# Side-chain substitutions in a minibinder for HypA

The site on HypA, a hydrogenase maturation factor from Candidatus Altiarchaeales archaeon HGW-Altiarchaeales-1, mixes hydrocarbon side chains with charged ones. A binder has to cover the first kind without stripping the second of water and leaving them unpaired. The binder here has 91 residues, and each variant is built on the incumbent, the best design so far. All structures and binding changes come from computational prediction, and none is measured.

Target sequence: MHEISIATSIIDTVIELAAQNNAKKVKKISIEIGKLAMIDKEQLKFGVEILANDTLCKGMDVEIKFLPVKIKCKNEHITTIDEDVEFLDIPKYLKCSKCRDNDGIEILQGKEILIRRVVFG

Starting binder: MSKKSKEEEEFKKKMKMIISLFKELGGDSSDKIIEEFEKKAKKDPDIVEQIMKLFNLLDLEPNPPDSDADFKFRKFNNKKKDEVLEKLVNQ

This is the structural model for those sequences.
């Protein structure tokens, strides 16, 4: 995923929401990034800030945080993989913490890019 | 072709598939993860199978070896874009 392409999508979405809400300015956005999305937080923030400059998003506060990986086993147990685990090490942790099963694992969280909140002026 | 030579060829194919997926997923920042992956793969070749399994869980489909490294991960990226839109309307 290219951070500039994602930043463009975010800004376009926020501008559309601002128009739908008759907003003249955007004060803040809050973004959540899944650990498995492989996005550089600083590059995304920089891209969003640059693309905001000629829009009603100019000068808005940009908050970005990561979401941890959550998996579900075939017995419906949910396991959260520690935020400190590096991407390339994640496969070592793809097992249920309760039943220790690594078969039938489903990823519930960690792939998404979310605009959690938009604050208009 | 010996069993060992065939295993070497398949390993190289999987390495290429993974590197192509990293390039598609990471864009300009993919160089770092590719370098780290290659370093880890030299030390522990099992990482190749581990990452392939992770990509399968992510519903990523690498292209067949006979095609360009054009992967079918557009669904993954498009779903992430759609999830961004859905969250904005739910307060």
């Amino acid at each position: 995923m290219h951070e500039i392409s994602i930043a463009t999508s975010i800004i376009d979405t926020v501008i559309e929401l601002a128009a739908q809400n008759n907003a003249k300015k955007v004060k803040k956005i809050s973004i959540e990034i899944g650990k498995l999305a492989m996005i550089d937080k600083e590059q995304l923030k920089f891209g969003v800030e640059i693309l905001a400059n000629d829009t009603l998003c100019k000068g808005m506060d940009v908050e970005i945080k990561f979401l941890p990986v959550k998996i579900k086993c075939k017995n419906e147990h949910i396991t959260t993989i520690d935020e400190d685990v590096e991407f390339l090490d994640i496969p070592k942790y793809l097992k249920c913490s309760k039943c220790r099963d690594n078969d039938g694992i489903e990823i519930l969280q960690g792939k998404e890019i979310l605009i959690r909140r938009v604050v208009f002026g | 072709m010996s069993k060992k030579s065939k295993e070497e060829e398949e390993f190289k194919k999987k390495m290429k598939m993974i590197i192509s997926l990293f390039k598609e997923l990471g864009g300009d920042s993919s160089d770092k993860i590719i370098e780290e992956f290659e370093k880890k793969a030299k030390k522990d070749p099992d990482i190749v199978e581990q990452i392939m399994k992770l990509f399968n869980l992510l519903d990523l489909e690498p292209n067949p070896p006979d095609s360009d490294a054009d992967f079918k991960f557009r669904k993954f990226n498009n779903k992430k874009k759609d999830e961004v839109l859905e969250k904005l309307v739910n307060q």

## Variant 1: E36Y

When E36Y is modeled, the complex is strongly destabilized. Binder Glu36, in helix 2, rests against target Leu88, close to the like charge of target Glu86. Tyrosine removes that repulsion, yet the variant has no reliable pose. The ring may fit poorly here, but there are no new contacts from which to judge.

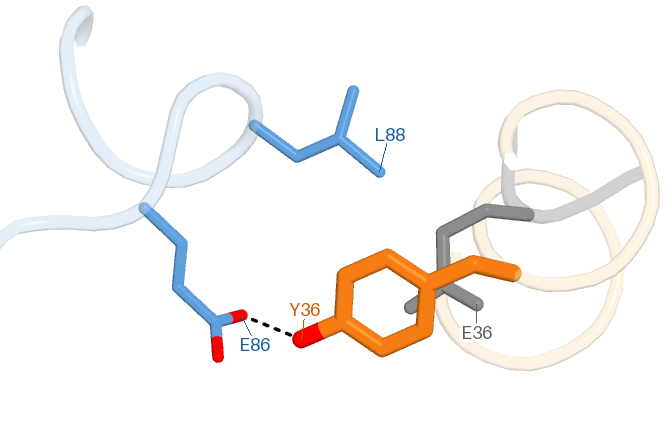
E36Y beside target Glu86 and Leu88, with the old side chain gray, the new one orange and target residues blue. Dashes in these pictures mark polar contacts in a single prediction; the text follows the consensus of the predictions, so the two can differ.

## Variant 2: G27Y/L54W

G27Y/L54W gives a large predicted affinity loss. Binder Gly27, in a loop, only grazes target His2, while Leu54 in helix 3 sits against target Leu36, Phe87 and Pro91. With both enlarged, no dependable complex emerges. Tryptophan could crowd the interface, or the loop could need glycine's flexibility.

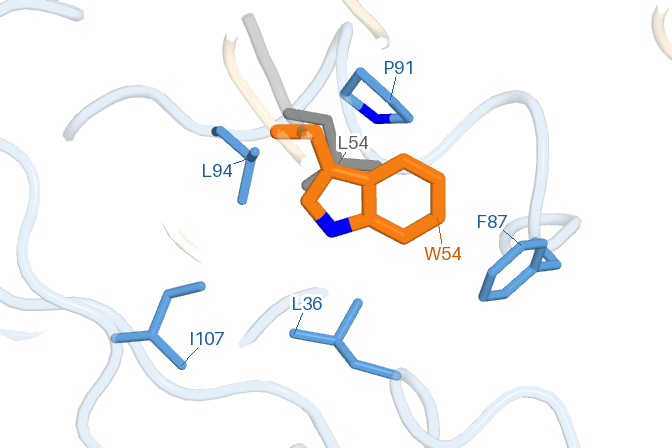
L54W among target Leu36, Phe87, Pro91, Leu94 and Ile107.

## Variant 3: I33V/I51V

As a result of I33V/I51V, predicted affinity falls sharply. Binder Ile33 in helix 2 meets target Phe87 and Leu88, and Ile51 in helix 3 also meets that leucine. Each valine is one carbon shorter: Val33 merely brushes target Met38 and Leu88, and Val51 brushes target Leu88 and Pro91. Looser packing is the likely cause, though the share of each substitution is unknown.

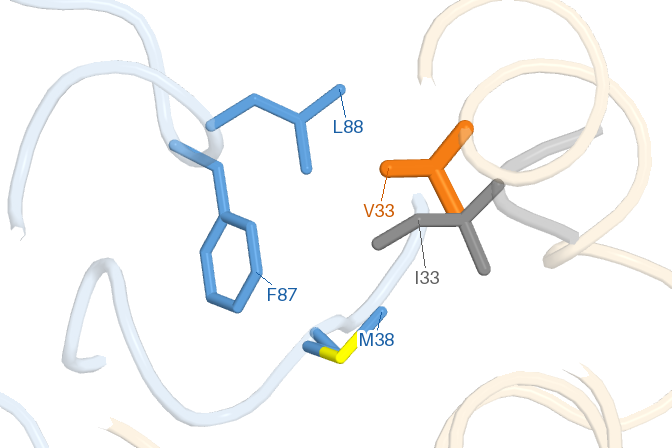
I33V near target Met38, Phe87 and Leu88.

## Variant 4: L57Q

L57Q likely makes a poorer binder than the incumbent. In helix 3, Leu57 lies against target Ile107, whereas glutamine hydrogen-bonds to the backbone of target Ile105. The binder shifts, bringing its Phe55 onto target Phe87 and breaking the hydrogen bond from its Ser29 to target Glu3. The new polar contact apparently does not repay what is lost.

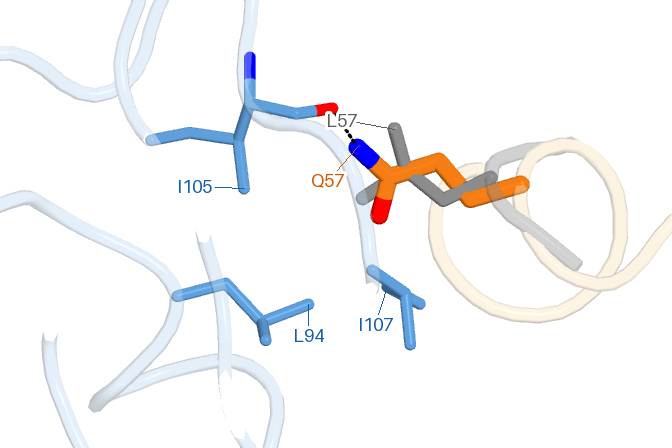
L57Q near target Leu94, Ile105 and Ile107.

## Variant 5: F37M/L57Q

Modeling F37M/L57Q greatly destabilizes the complex. Binder Phe37 in helix 2 covers target Leu88, and Leu57 covers target Ile107; with both replaced, the placement is uncertain. L57Q alone is less damaging, which suggests that losing the ring at 37 adds to the cost, at least in this pairing.

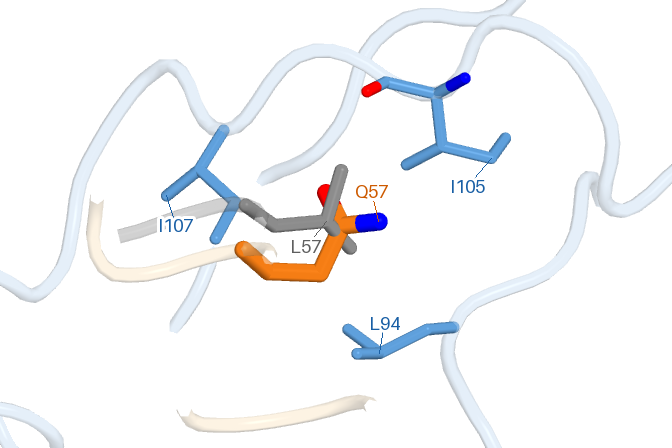
L57Q with target Leu94, Ile105 and Ile107.

## Variant 6: F22Y/S29T

F22Y/S29T brings a steep loss in predicted affinity. Binder Phe22 in helix 1 nestles against target Met38, Phe87 and Leu88, and Ser29 in helix 2 hydrogen-bonds to target Glu3. The variant finds no convincing pose. A hydroxyl pushed into nonpolar surroundings could be responsible, as could a methyl crowding the hydrogen bond.

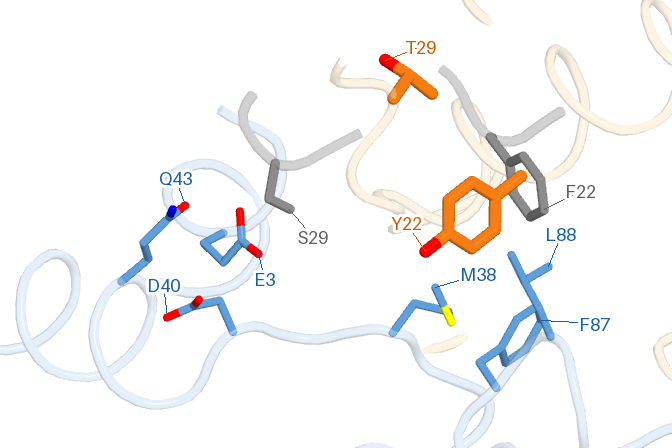
F22Y/S29T with target Glu3, Met38, Asp40, Gln43, Phe87 and Leu88.

## Variant 7: L58M

With L58M, predicted affinity increases. Binder Leu58 in helix 3 contacts target Leu36, Ile107 and Lys111. Methionine keeps Leu36 and Lys111 but releases Ile107, and the pose adjusts so that binder Leu54 also reaches target Ile90. The flexible, unbranched chain may let the helix settle more closely. This variant becomes the incumbent.

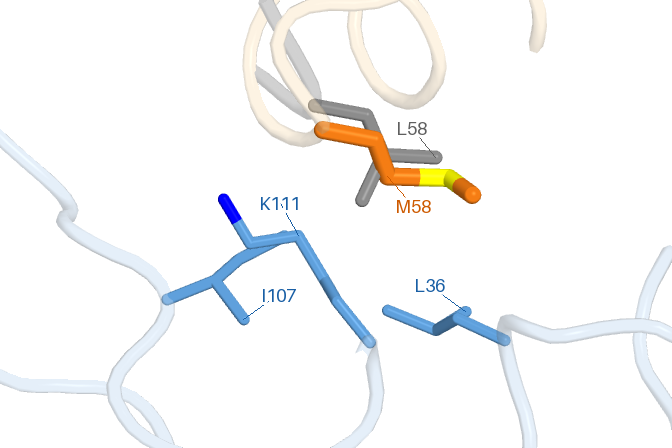
L58M beside target Leu36, Ile107 and Lys111.

## Variant 8: L88M

L88M in the binder is likely on par with the incumbent. The binder's own Leu88, in helix 4, makes a backbone hydrogen bond with target Val118, while methionine only skims target Val119. Binder Val84 also leaves target Leu114. These contacts seem to contribute little, and the substitution is not kept.

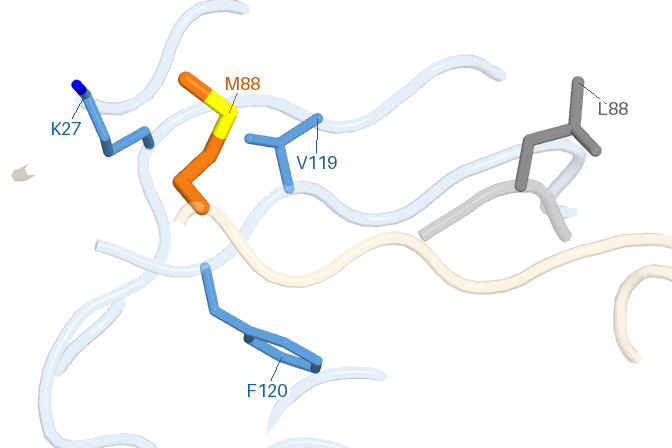
L88M near target Lys27, Val119 and Phe120, with the old binder laid onto the new pose.

## Variant 9: Q91N

When Q91N is modeled, the stability of the complex is essentially unaffected. Gln91, the binder's last residue, has no persistent target contact. The shorter asparagine lies against target Val119, but a contact from a presumably mobile chain end may be worth little. The incumbent stays.

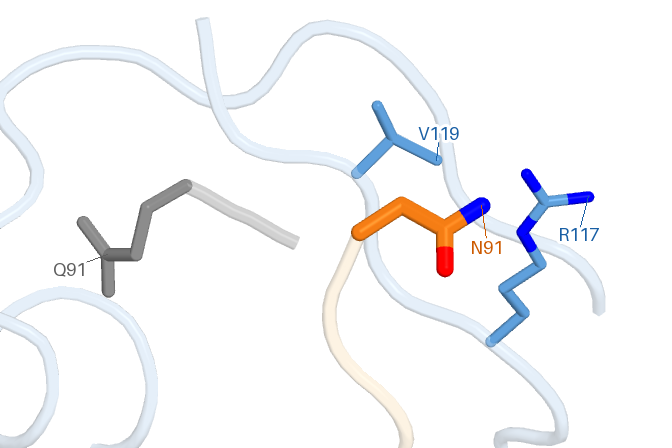
Q91N near target Arg117 and Val119, with the old binder laid onto the new pose.

## Variant 10: L54I

L54I gives a predicted affinity loss. Binder Leu54 now spans target Leu36, Phe87, Ile90, Pro91 and Leu94, and isoleucine lets go of Leu36 and Phe87. In helix 4, binder Leu85 gains target Ile115 while Val84 loses target Leu114. Since the two side chains are isomers, shape is the probable issue: branching next to the backbone suits a helix less well and changes the reach.

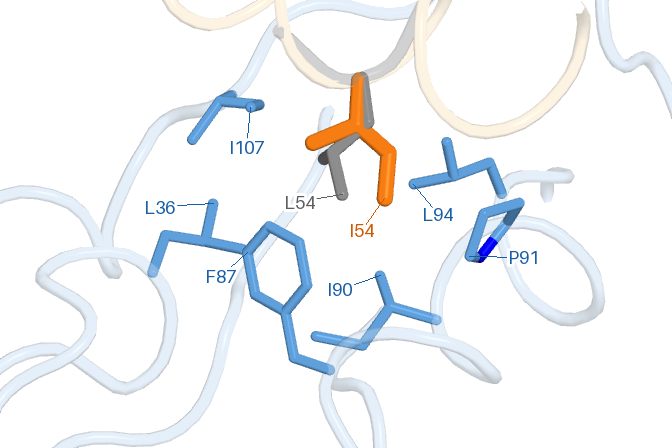
L54I among target Leu36, Phe87, Ile90, Pro91, Leu94 and Ile107.

## Variant 11: F22K

As a result of F22K, predicted affinity drops heavily. The binder's ring against target Met38, Phe87 and Leu88 gives way to a charged chain, and no trustworthy pose remains. Those neighbors offer lysine no counter-charge, so burying it is probably costly.

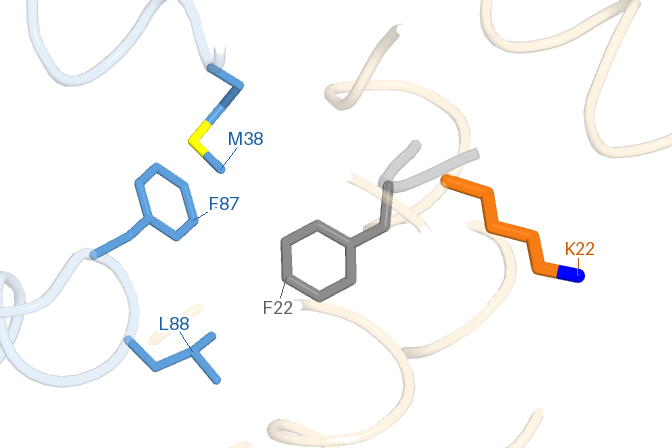
F22K beside target Met38, Phe87 and Leu88.

## Variant 12: F37L/L54D

F37L/L54D likely makes a far poorer binder than the incumbent, and its position on the target is unresolved. Leucine shrinks the binder's cover over target Leu88. Aspartate puts a carboxylate where Leu54 met the nonpolar patch around target Phe87 and Pro91. That charge is the stronger chemical suspect, but neither substitution is tested alone.

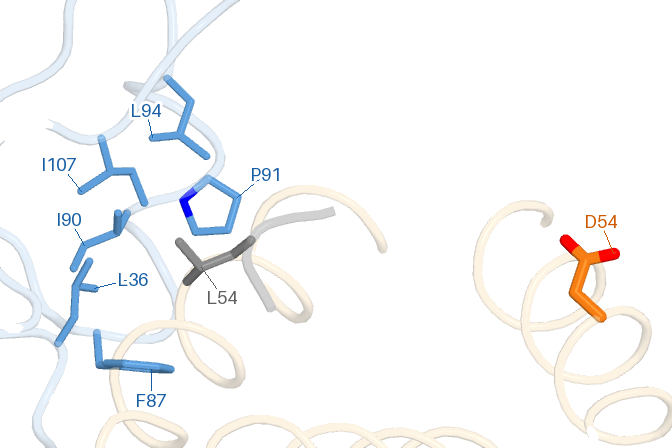
L54D among target Leu36, Phe87, Ile90, Pro91, Leu94 and Ile107, with the variant laid onto the earlier design's pose.

## Variant 13: L54F/L85K

In the model of L54F/L85K, the complex is strongly destabilized. Binder Phe54 retains all of leucine's partners, while Lys85 gives up light contact with target Leu114 and Ile115. Binder Val84 gains target Leu17, but Gln50 loses target Pro91, and Ile51 loses both target Leu88 and Pro91. The ring may prop that part of helix 3 away from the target, although the lysine could also contribute.

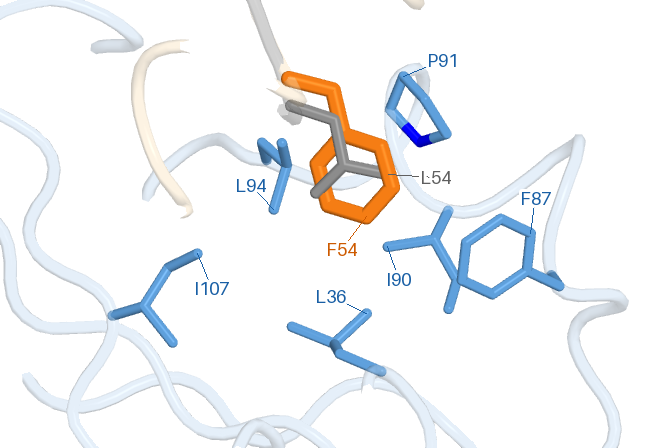
L54F among target Leu36, Phe87, Ile90, Pro91, Leu94 and Ile107.

## Variant 14: D59E/E86D

D59E/E86D gives predicted affinity parity. Binder Asp59, in a loop, forms a salt bridge with target Lys111, and the binder's Glu86 in helix 4 makes a backbone hydrogen bond with target Ile115. The pose moves, and neither replacement holds a lasting contact. Both interactions appear dispensable, and the incumbent is unchanged.

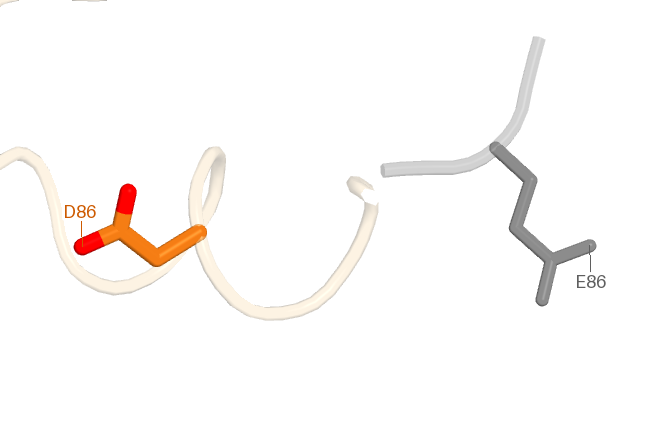
E86D, with the old binder laid onto the new pose and no target residue close enough to draw.

## Variant 15: G26M/K53Y

With G26M/K53Y, predicted affinity rises. Binder Gly26 in helix 1 scarcely reaches target Glu3 and Met38, whereas methionine settles against Met38. In helix 3, Tyr53 preserves the hydrogen bond from Lys53 to the backbone of target Asn102 and adds packing with target Leu94. As the pose shifts, binder Ile33 loses target Met38 and Val84 loses target Leu114. Both substitutions add nonpolar contact, so either could explain the gain. The pair joins L58M in the incumbent.

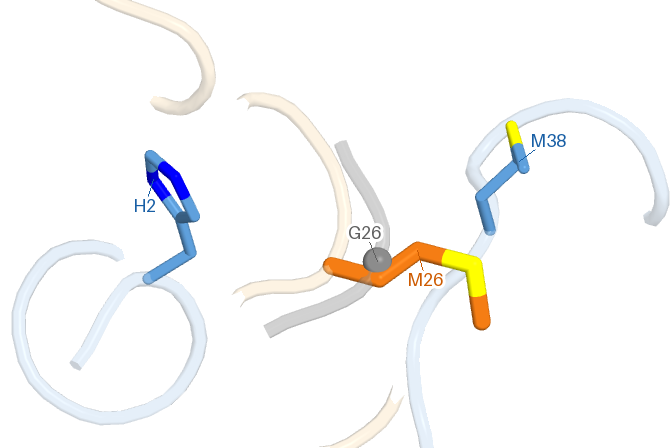
G26M beside target His2 and Met38.

## Variant 16: L25I/I33M

L25I/I33M likely makes a better binder than the incumbent. Binder position 25 in helix 1 still contacts target Met38, and position 33 still contacts target Phe87 and Leu88. The pose shifts, and binder Val84 leaves target Ile115. The contacts do not explain the gain; a subtler improvement in fit is possible. Both substitutions are carried forward.

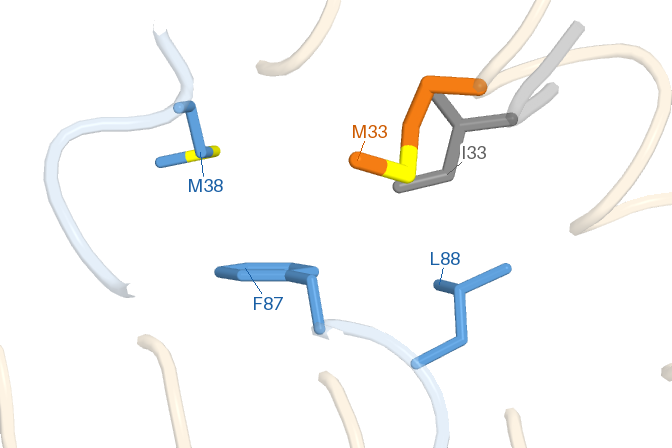
I33M near target Met38, Phe87 and Leu88.

## Variant 17: F22M/E36K

When F22M/E36K is modeled, the complex is about as stable as before. Binder Phe22 lies against target Met38 and Phe87, while methionine only brushes target Met38 and Leu88. Binder Lys36 turns a faint contact with target Leu88 into packing and forms a salt bridge with target Glu86. The altered pose also brings binder Met58 onto target Phe87. A gain at 36 may offset a loss at 22, or both may be near neutral. Neither is kept.

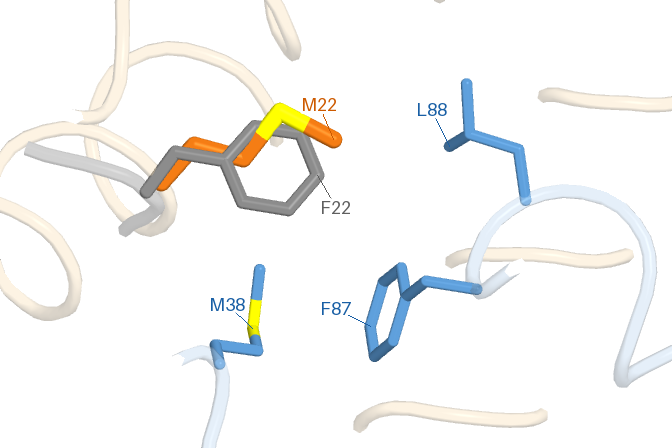
F22M beside target Met38, Phe87 and Leu88.

## Variant 18: L54M

L54M leaves predicted affinity at parity. Binder Met54 loses target Leu36 but keeps Phe87, Ile90, Pro91 and Leu94, and a shift restores binder Val84 to target Ile115. Unlike isoleucine, methionine still reaches Phe87 and is unbranched, which may explain why it is tolerated. Leu54 stays.

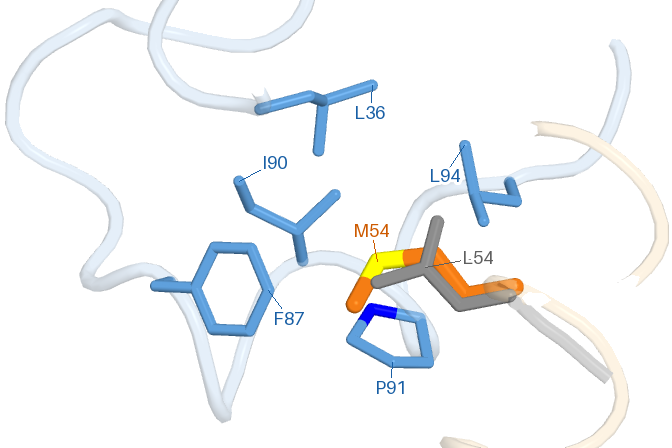
L54M among target Leu36, Phe87, Ile90, Pro91 and Leu94.

## The final design

The best design is variant 16, carrying L25I/G26M/I33M/K53Y/L58M. Its interface is confidently modeled, and it is predicted to bind far better than the starting binder.

Final binder: MSKKSKEEEEFKKKMKMIISLFKEIMGDSSDKMIEEFEKKAKKDPDIVEQIMYLFNLMDLEPNPPDSDADFKFRKFNNKKKDEVLEKLVNQ

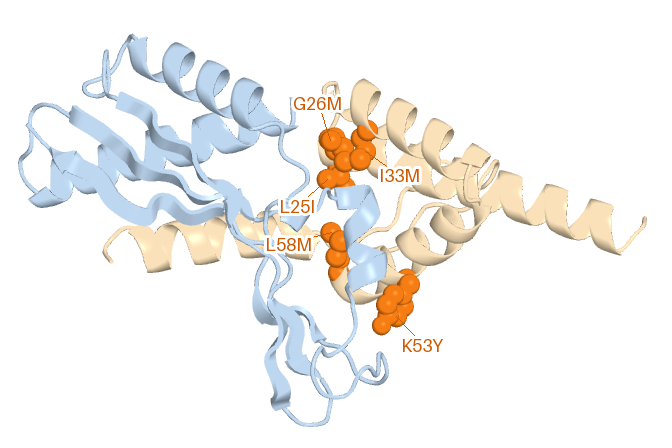
The final complex, with the target pale blue, the binder pale orange and side chains that differ from the start as orange spheres.

## What HypA wants from a binder

The predictions favor close nonpolar packing around target Met38, Phe87 and Leu88, continuing across Pro91 and Leu94 to Ile107. Binder Phe22, Ile25 and Met26 cover target Met38, while Met33, Phe37 and Ile51 surround target Leu88. In helix 3, they favor leucine or methionine at 54, leucine over glutamine at 57, and methionine over leucine at 58. Tyr53 combines packing with a backbone hydrogen bond, though its benefit is seen only together with Met26.

The final model also retains hydrogen bonds from binder Ser29 to target Glu3 and Gln43, and a salt bridge from binder Lys40 to target Asp89; neither position is varied alone. Binder Asp59, Glu86, Leu88 and Gln91 tolerate the conservative changes tried.

The predictions disfavor lysine at 22, tyrosine at 36 and isoleucine at 54, along with shortening both 33 and 51 to valine. Aromatic rings or aspartate at 54, and replacements for Phe37, also look unfavorable, although that evidence comes only from paired substitutions.